The target is a TIGR01244 family phosphatase from Gammaproteobacteria.

Target sequence: MSNKINIFKISNDYSVAEQIFPEDLTEIKAAGFLAVICNRPDHEEFSQPTADAIADKCKKLGILFYHIPVLNMPIEDESIIKQHLIVKKSDGPVLAYCRSGQRSTVIWHAGLGNKLQIFDK

Starting nanobody, numbered sequentially along the chain: QVQLQESGGGLVQAGGSLRLSCATSTHTDDYPFMAWFRQAPGKEREFVAVLLTLASYTDYANSVKNRFTISRDNAKNTVYLQMNSLKPEDTAVYYCAAAKFPYDPRVAGEYNNWGQGTQVTVSS

Predicted complex (target, then binder):
Amino acid sequence: MSNKINIFKISNDYSVAEQIFPEDLTEIKAAGFLAVICNRPDHEEFSQPTADAIADKCKKLGILFYHIPVLNMPIEDESIIKQHLIVKKSDGPVLAYCRSGQRSTVIWHAGLGNKLQIFDK
Amino acid sequence: QVQLQESGGGLVQAGGSLRLSCATSTHTDDYPFMAWFRQAPGKEREFVAVLLTLASYTDYANSVKNRFTISRDNAKNTVYLQMNSLKPEDTAVYYCAAAKFPYDPRVAGEYNNWGQGTQVTVSS
């Protein structure tokens, strides 16, 4: 039986988690998240749900879903910019996840840097 | 439960250079935020620099910008602080710190993994 997921609040509008599963999304909706971002490429682990499986459940629950997979290290500037734009335009809190939440955490802090403030913050 | 060990501190003349090393007991990618802080006598620990190990991103305190460079060598599990154009006000104990999920990576309280520190003394 899957237990309660660990969510780490990174800012007022941005939180991160380790890998989530479709059955977690009812709790995520109830916690008030308006959008979910997957930073994990499909097929990193055998037991990993696909981003599409998460997206399908998000759609049923009225949660916006985005797939911005981190395919290369270091994390690409384009992914950082795209993720920050999604959070900035959101009318409420966003949950991002990957395997451990660490890629999602780094994306947030990297996008706060002066060098990547191409768009108005 | 990462172990951090600083080295490379010492006495140097103003205008000189030092390179500090922080050896980590795990791969540097295991802690996405690797930072240097410093503490002068009678002062609180002060942010110096942070490296986001999963991205090509660094950040610096204004007082050290353009003089200090944080970097790493993944093969050696080591983070560096290159300190150039040193001034007497750079005199402090320098600490390496590591974090996974900081709210604010410039705040010392966000870090729960610390080295024991290395003394840097800059004489005029």

All structures and binding outcomes below are computer predictions, not measurements.

## Variant 1: L52T

The binder's L52, in CDR2, rested against V106, H109 and A110 on a target helix. Replacing it with threonine sent computed binding sharply down from the starting design, which remained the baseline. The variant had no reliable pose. Threonine is shorter and more polar, and probably covered this largely nonpolar patch poorly.

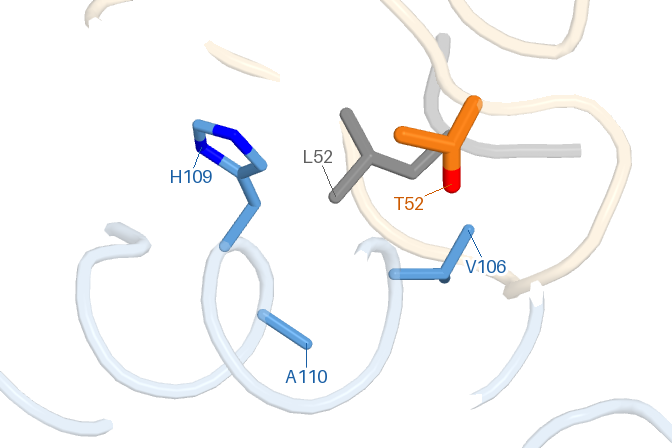
L52T beside target V106, H109 and A110, with the old side chain gray, the new one orange and target residues blue. The close-ups each come from a single predicted structure, whose polar contacts are dashed; only those that persist from model to model count as bonds in the text.

## Variant 2: F101W

In CDR3, F101 contacted the target's F8, V16, G101, Q102 and T105. The calculation strongly disfavored tryptophan here. No dependable placement emerged, but the double ring may have been too large for the space between the target's strands and helix.

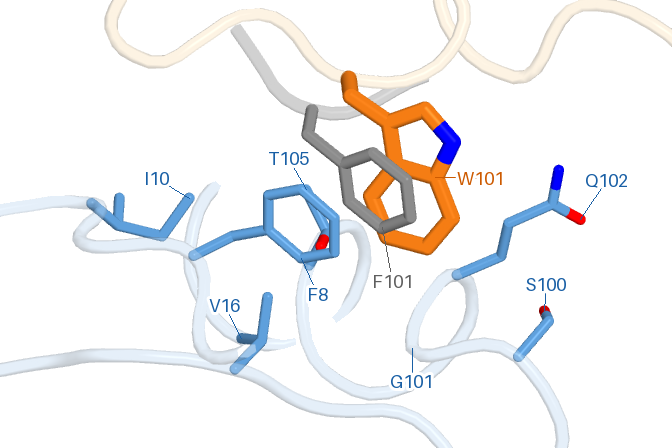
F101W among target F8, V16, G101, Q102 and T105.

## Variant 3: Y57F

Y57, in CDR2, leaned on the target's A110. Removing its hydroxyl gave a poorer predicted binder, with an uncertain pose. The tyrosine had shown no hydrogen bond, so its contacts did not explain the loss.

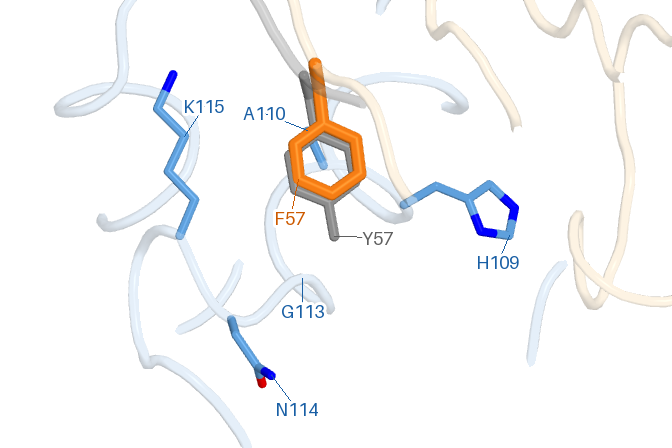
Y57F near target A110, N114 and K115.

## Variant 4: F101V

This mutation put valine in place of the ring that lay against target F8, V16, G101, Q102 and T105. It was predicted to destabilize the complex greatly, and the binder found no convincing position. A short, beta-branched side chain probably could not reach far enough into the site.

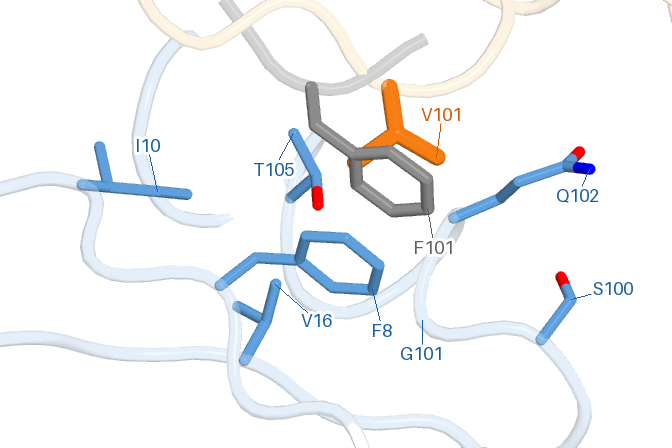
F101V with target F8, V16, G101, Q102 and T105.

## Variant 5: Y57H

Histidine replaced the tyrosine whose only partner was target A110. Computed binding rose greatly, and this variant became the baseline.

H57 hydrogen-bonded to the target's D77 and to the backbone of A110, and packed against A110, K115 and L116. The binder's D59 also gained a hydrogen bond to target N114. The compact imidazole seemed to place its nitrogens within reach of polar partners that tyrosine had missed and phenylalanine could not bond to.

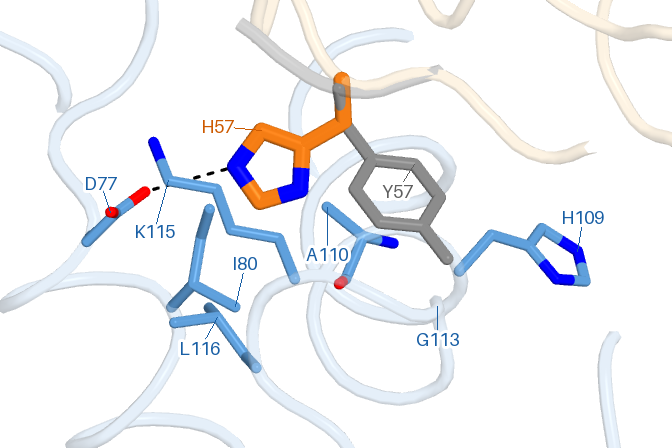
Y57H with target D77, A110, K115 and L116.

## Variant 6: F101L

Leucine replaced F101, which in the baseline touched target F8, V16, S100, G101, Q102 and T105. The result was expected to be a stronger binder and was carried forward.

L101 kept all those partners except V16 and S100. Elsewhere, binder Y103 left target I10 and S11, while binder D59 gained contact with G113 and a hydrogen bond to the N114 backbone. The binder's Y60 backbone also bonded to N114. Leucine, longer than valine but smaller than the rings, may have filled the site while letting the nanobody settle differently.

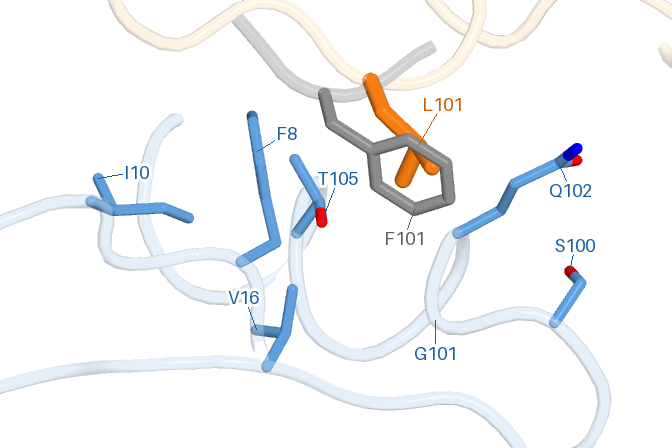
F101L among target F8, V16, S100, G101, Q102 and T105.

## Variant 7: Y103K/R106E/G109E/E110Q

Of these CDR3 residues, only Y103 engaged the target steadily, lying against F8 and K9 and hydrogen-bonding through its backbone to H109. The calculation favored the combination, making it the new baseline.

K103 kept the backbone bond and packed against target I10. The other three positions still had no lasting contact, and binder D59 lost one hydrogen bond to target N114. Lysine's flexible carbon chain may have suited I10, but no single mutation could be credited.

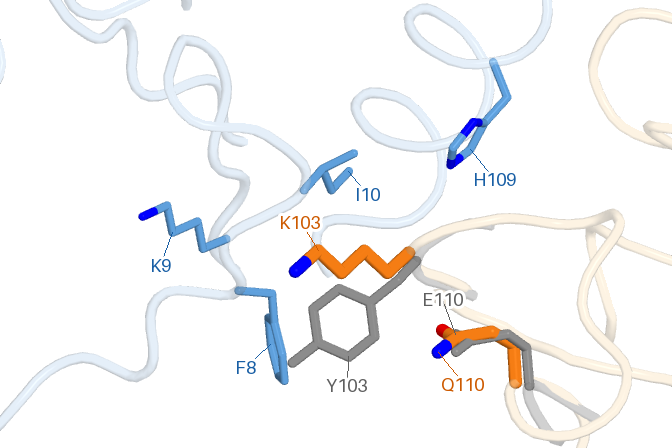
Y103K and E110Q, shown with target F8, K9, I10 and H109.

## Variant 8: L101Y

The binder's L101 sat against target F8, G101, Q102 and T105. With tyrosine there, computed binding fell steeply and no trustworthy pose remained. Together with the tryptophan result, this suggested little room for anything larger than phenylalanine.

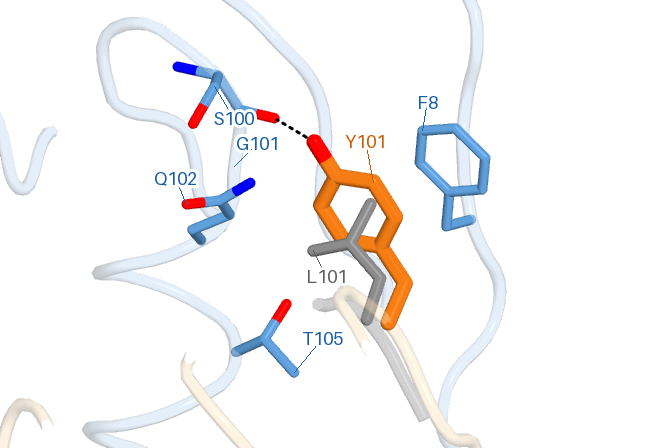
L101Y beside target F8, G101, Q102 and T105.

## Variant 9: H57Y/L101F/D104Y/P105F

Two reversions accompanied two new aromatic residues in CDR3. H57 had bonded to target D77, and L101 had occupied the site beside F8. D104 grazed target H109, and P105 rested on it.

This was a much poorer predicted binder, with no settled pose. Undoing two favored mutations probably contributed, so the effects of Y104 and F105 could not be separated out.

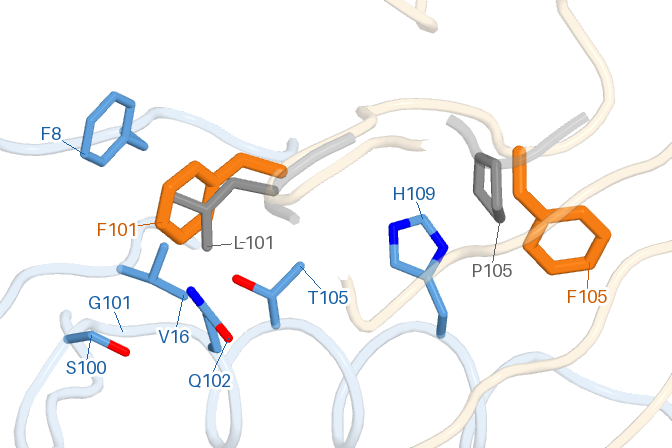
L101F and P105F with target F8, Q102, T105 and H109.

## Variant 10: S56R/D59N/P102N/D104G

In CDR2, S56 touched target P74, while D59 contacted G113 and N114 and bonded to the N114 backbone. In CDR3, the P102 backbone bonded to target H109, which D104 only brushed. The four mutations were predicted to destabilize the complex severely.

R56, N102 and G104 preserved their predecessors' contacts. However, N59 had no steady partner, and the unchanged H57 lost target D77, K115 and L116. This loosening of CDR2 was a plausible cause, though it could not be assigned to one mutation.

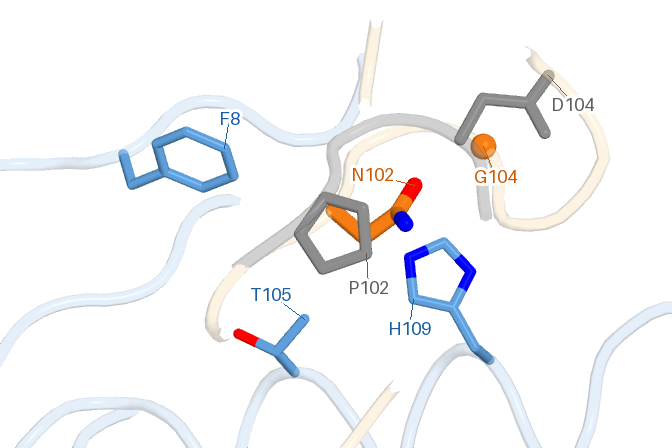
P102N and D104G near target F8, T105 and H109.

## Variant 11: K100L

K100, in CDR3, lay against the target's Q102. Leucine left computed binding about the same, and the baseline kept lysine. L100 made only a glancing contact with Q102, and binder P32 lost target V106. Neither the lysine's charge nor these contacts appeared to matter much.

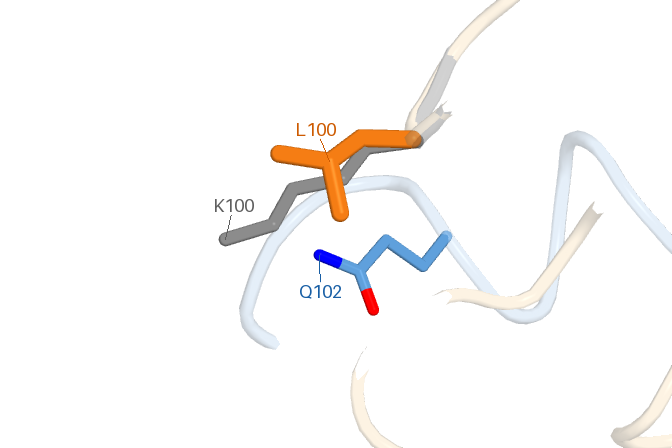
K100L next to target Q102.

## Variant 12: L54V

L54, in CDR2, nestled among target M73, I75, R103 and V106, and formed a backbone-to-backbone hydrogen bond with I75. The valine variant was expected to be a far weaker binder. Its pose was uncertain, but the shorter side chain likely left this hydrophobic site underfilled.

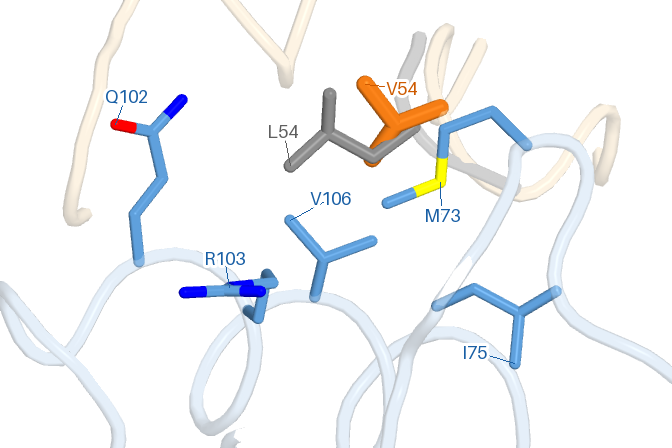
L54V among target M73, I75, R103 and V106.

## Variant 13: D30T

In CDR1, D30 only skimmed the target's Q102. Threonine made no appreciable difference to predicted binding and was not retained. T30 stayed just as peripheral, which probably explained the tolerance. Binder D59 regained a hydrogen bond to target N114 without evident benefit.

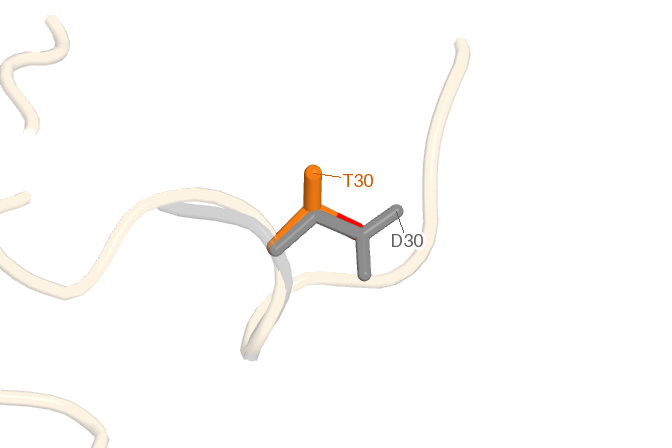
D30T, with no target residue close enough to be drawn.

## Variant 14: L54Q

Glutamine replaced the leucine seated among target M73, I75, R103 and V106. The calculation disfavored it heavily.

Q54 kept the backbone bond to I75 and still touched M73 and V106, but no longer packed against I75 or R103. Binder D59 also lost its hold on target G113 and N114. The backbone bond alone was apparently not enough, and a polar amide seemed a poor match for these nonpolar surroundings.

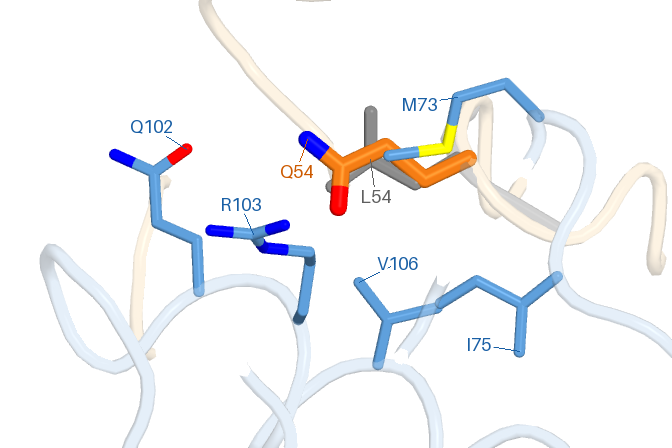
L54Q with target M73, I75, R103 and V106.

## Variant 15: P32E/L54W/L101I/P105K

These mutations spanned all three CDRs. P32 had touched target Q102 and V106, L54 the site around M73 and I75, L101 the site beside F8, and P105 the helix at H109.

Computed binding dropped dramatically, and no credible pose was found. Crowding by tryptophan, a charge beside target V106 or isoleucine's branching could each have contributed, but none was tested alone.

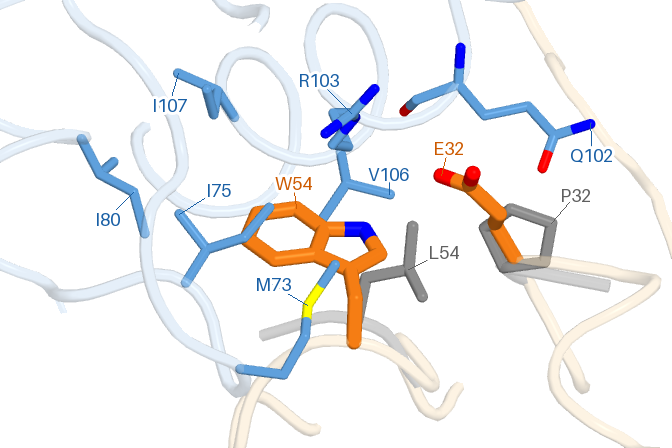
L54W and P32E, laid onto the earlier design's pose, with target M73, I75, Q102, R103 and V106.

## Variant 16: P105R

The binder's P105 rested on target H109. Arginine made this a poorer predicted binder than the baseline.

R105 still packed against H109 and added a hydrogen bond to its backbone. Binder D59 gained a hydrogen bond to target N114 but lost contact with G113. Extra hydrogen bonds thus did not guarantee improvement. The contacts offered no clear explanation, although proline's rigidity may have helped shape CDR3.

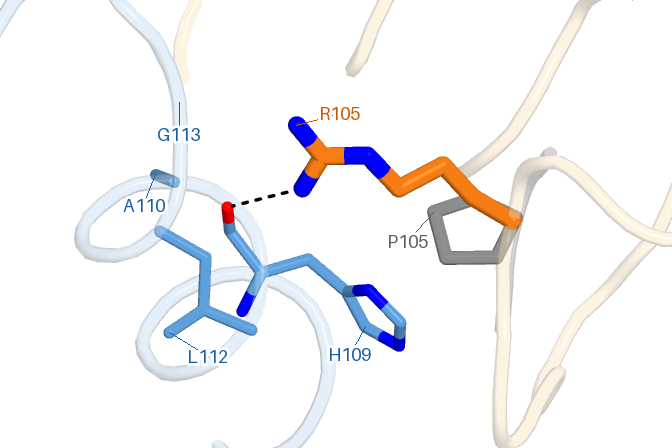
P105R near target H109, A110, L112 and G113.

## Variant 17: P32L/L54I/P102A/P105N

Three binder prolines changed together with L54, which had packed around target M73 and I75. P32 had contacted target Q102 and V106, while P102 and P105 both engaged H109.

The variant was expected to be a much weaker binder and lacked a well-defined pose. Looser loops or a poor fit for beta-branched isoleucine were both possible causes.

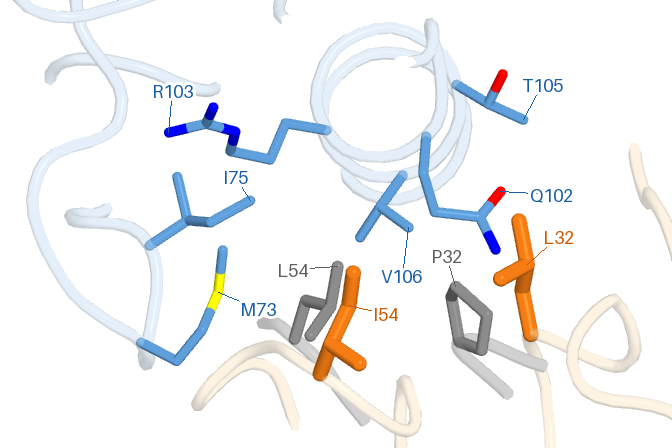
L54I and P32L with target M73, I75, Q102, R103 and V106.

## What the predictions favor

The best design was variant 7, carrying Y57H/F101L/Y103K/R106E/G109E/E110Q. It was a far better predicted binder than the starting nanobody, with a confidently modelled interface.

Final sequence: QVQLQESGGGLVQAGGSLRLSCATSTHTDDYPFMAWFRQAPGKEREFVAVLLTLASHTDYANSVKNRFTISRDNAKNTVYLQMNSLKPEDTAVYYCAAAKLPKDPEVAEQYNNWGQGTQVTVSS

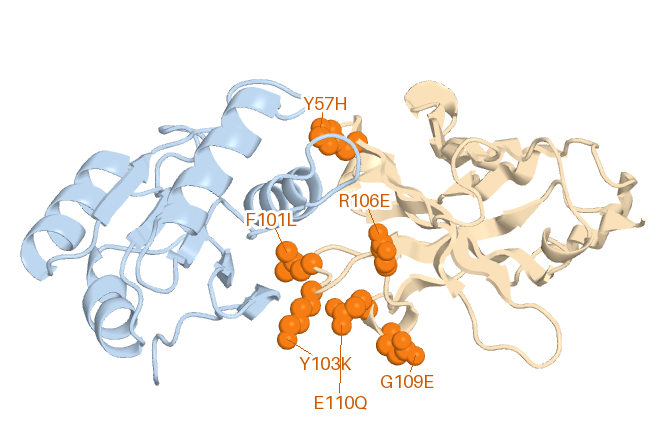
The final complex, with the target pale blue, the binder pale orange and side chains that differ from the start as orange spheres.

The predictions favor nonpolar cover for the target helix bearing V106, H109 and A110, supplied by binder P32, F33, L52 and P105. Leucine was preferred at three binder positions: 52 on that helix, 54 against target M73 and I75, and 101 beside target F8 and T105.

Around this core, they favor histidine at binder position 57, reaching target D77 while packing against A110, K115 and L116. The modelled interface also included binder D59 at target N114, and hydrogen bonds from the backbones of binder P102 and K103 to target H109. Binder positions 30 and 100 each tolerated the one mutation tried, and the individual value of the mutations in variant 7 remained unknown.

The calculations argue against shorter or polar replacements for L52 and L54, valine or large rings at binder position 101, a return to tyrosine or a switch to phenylalanine at 57, and arginine in place of P105.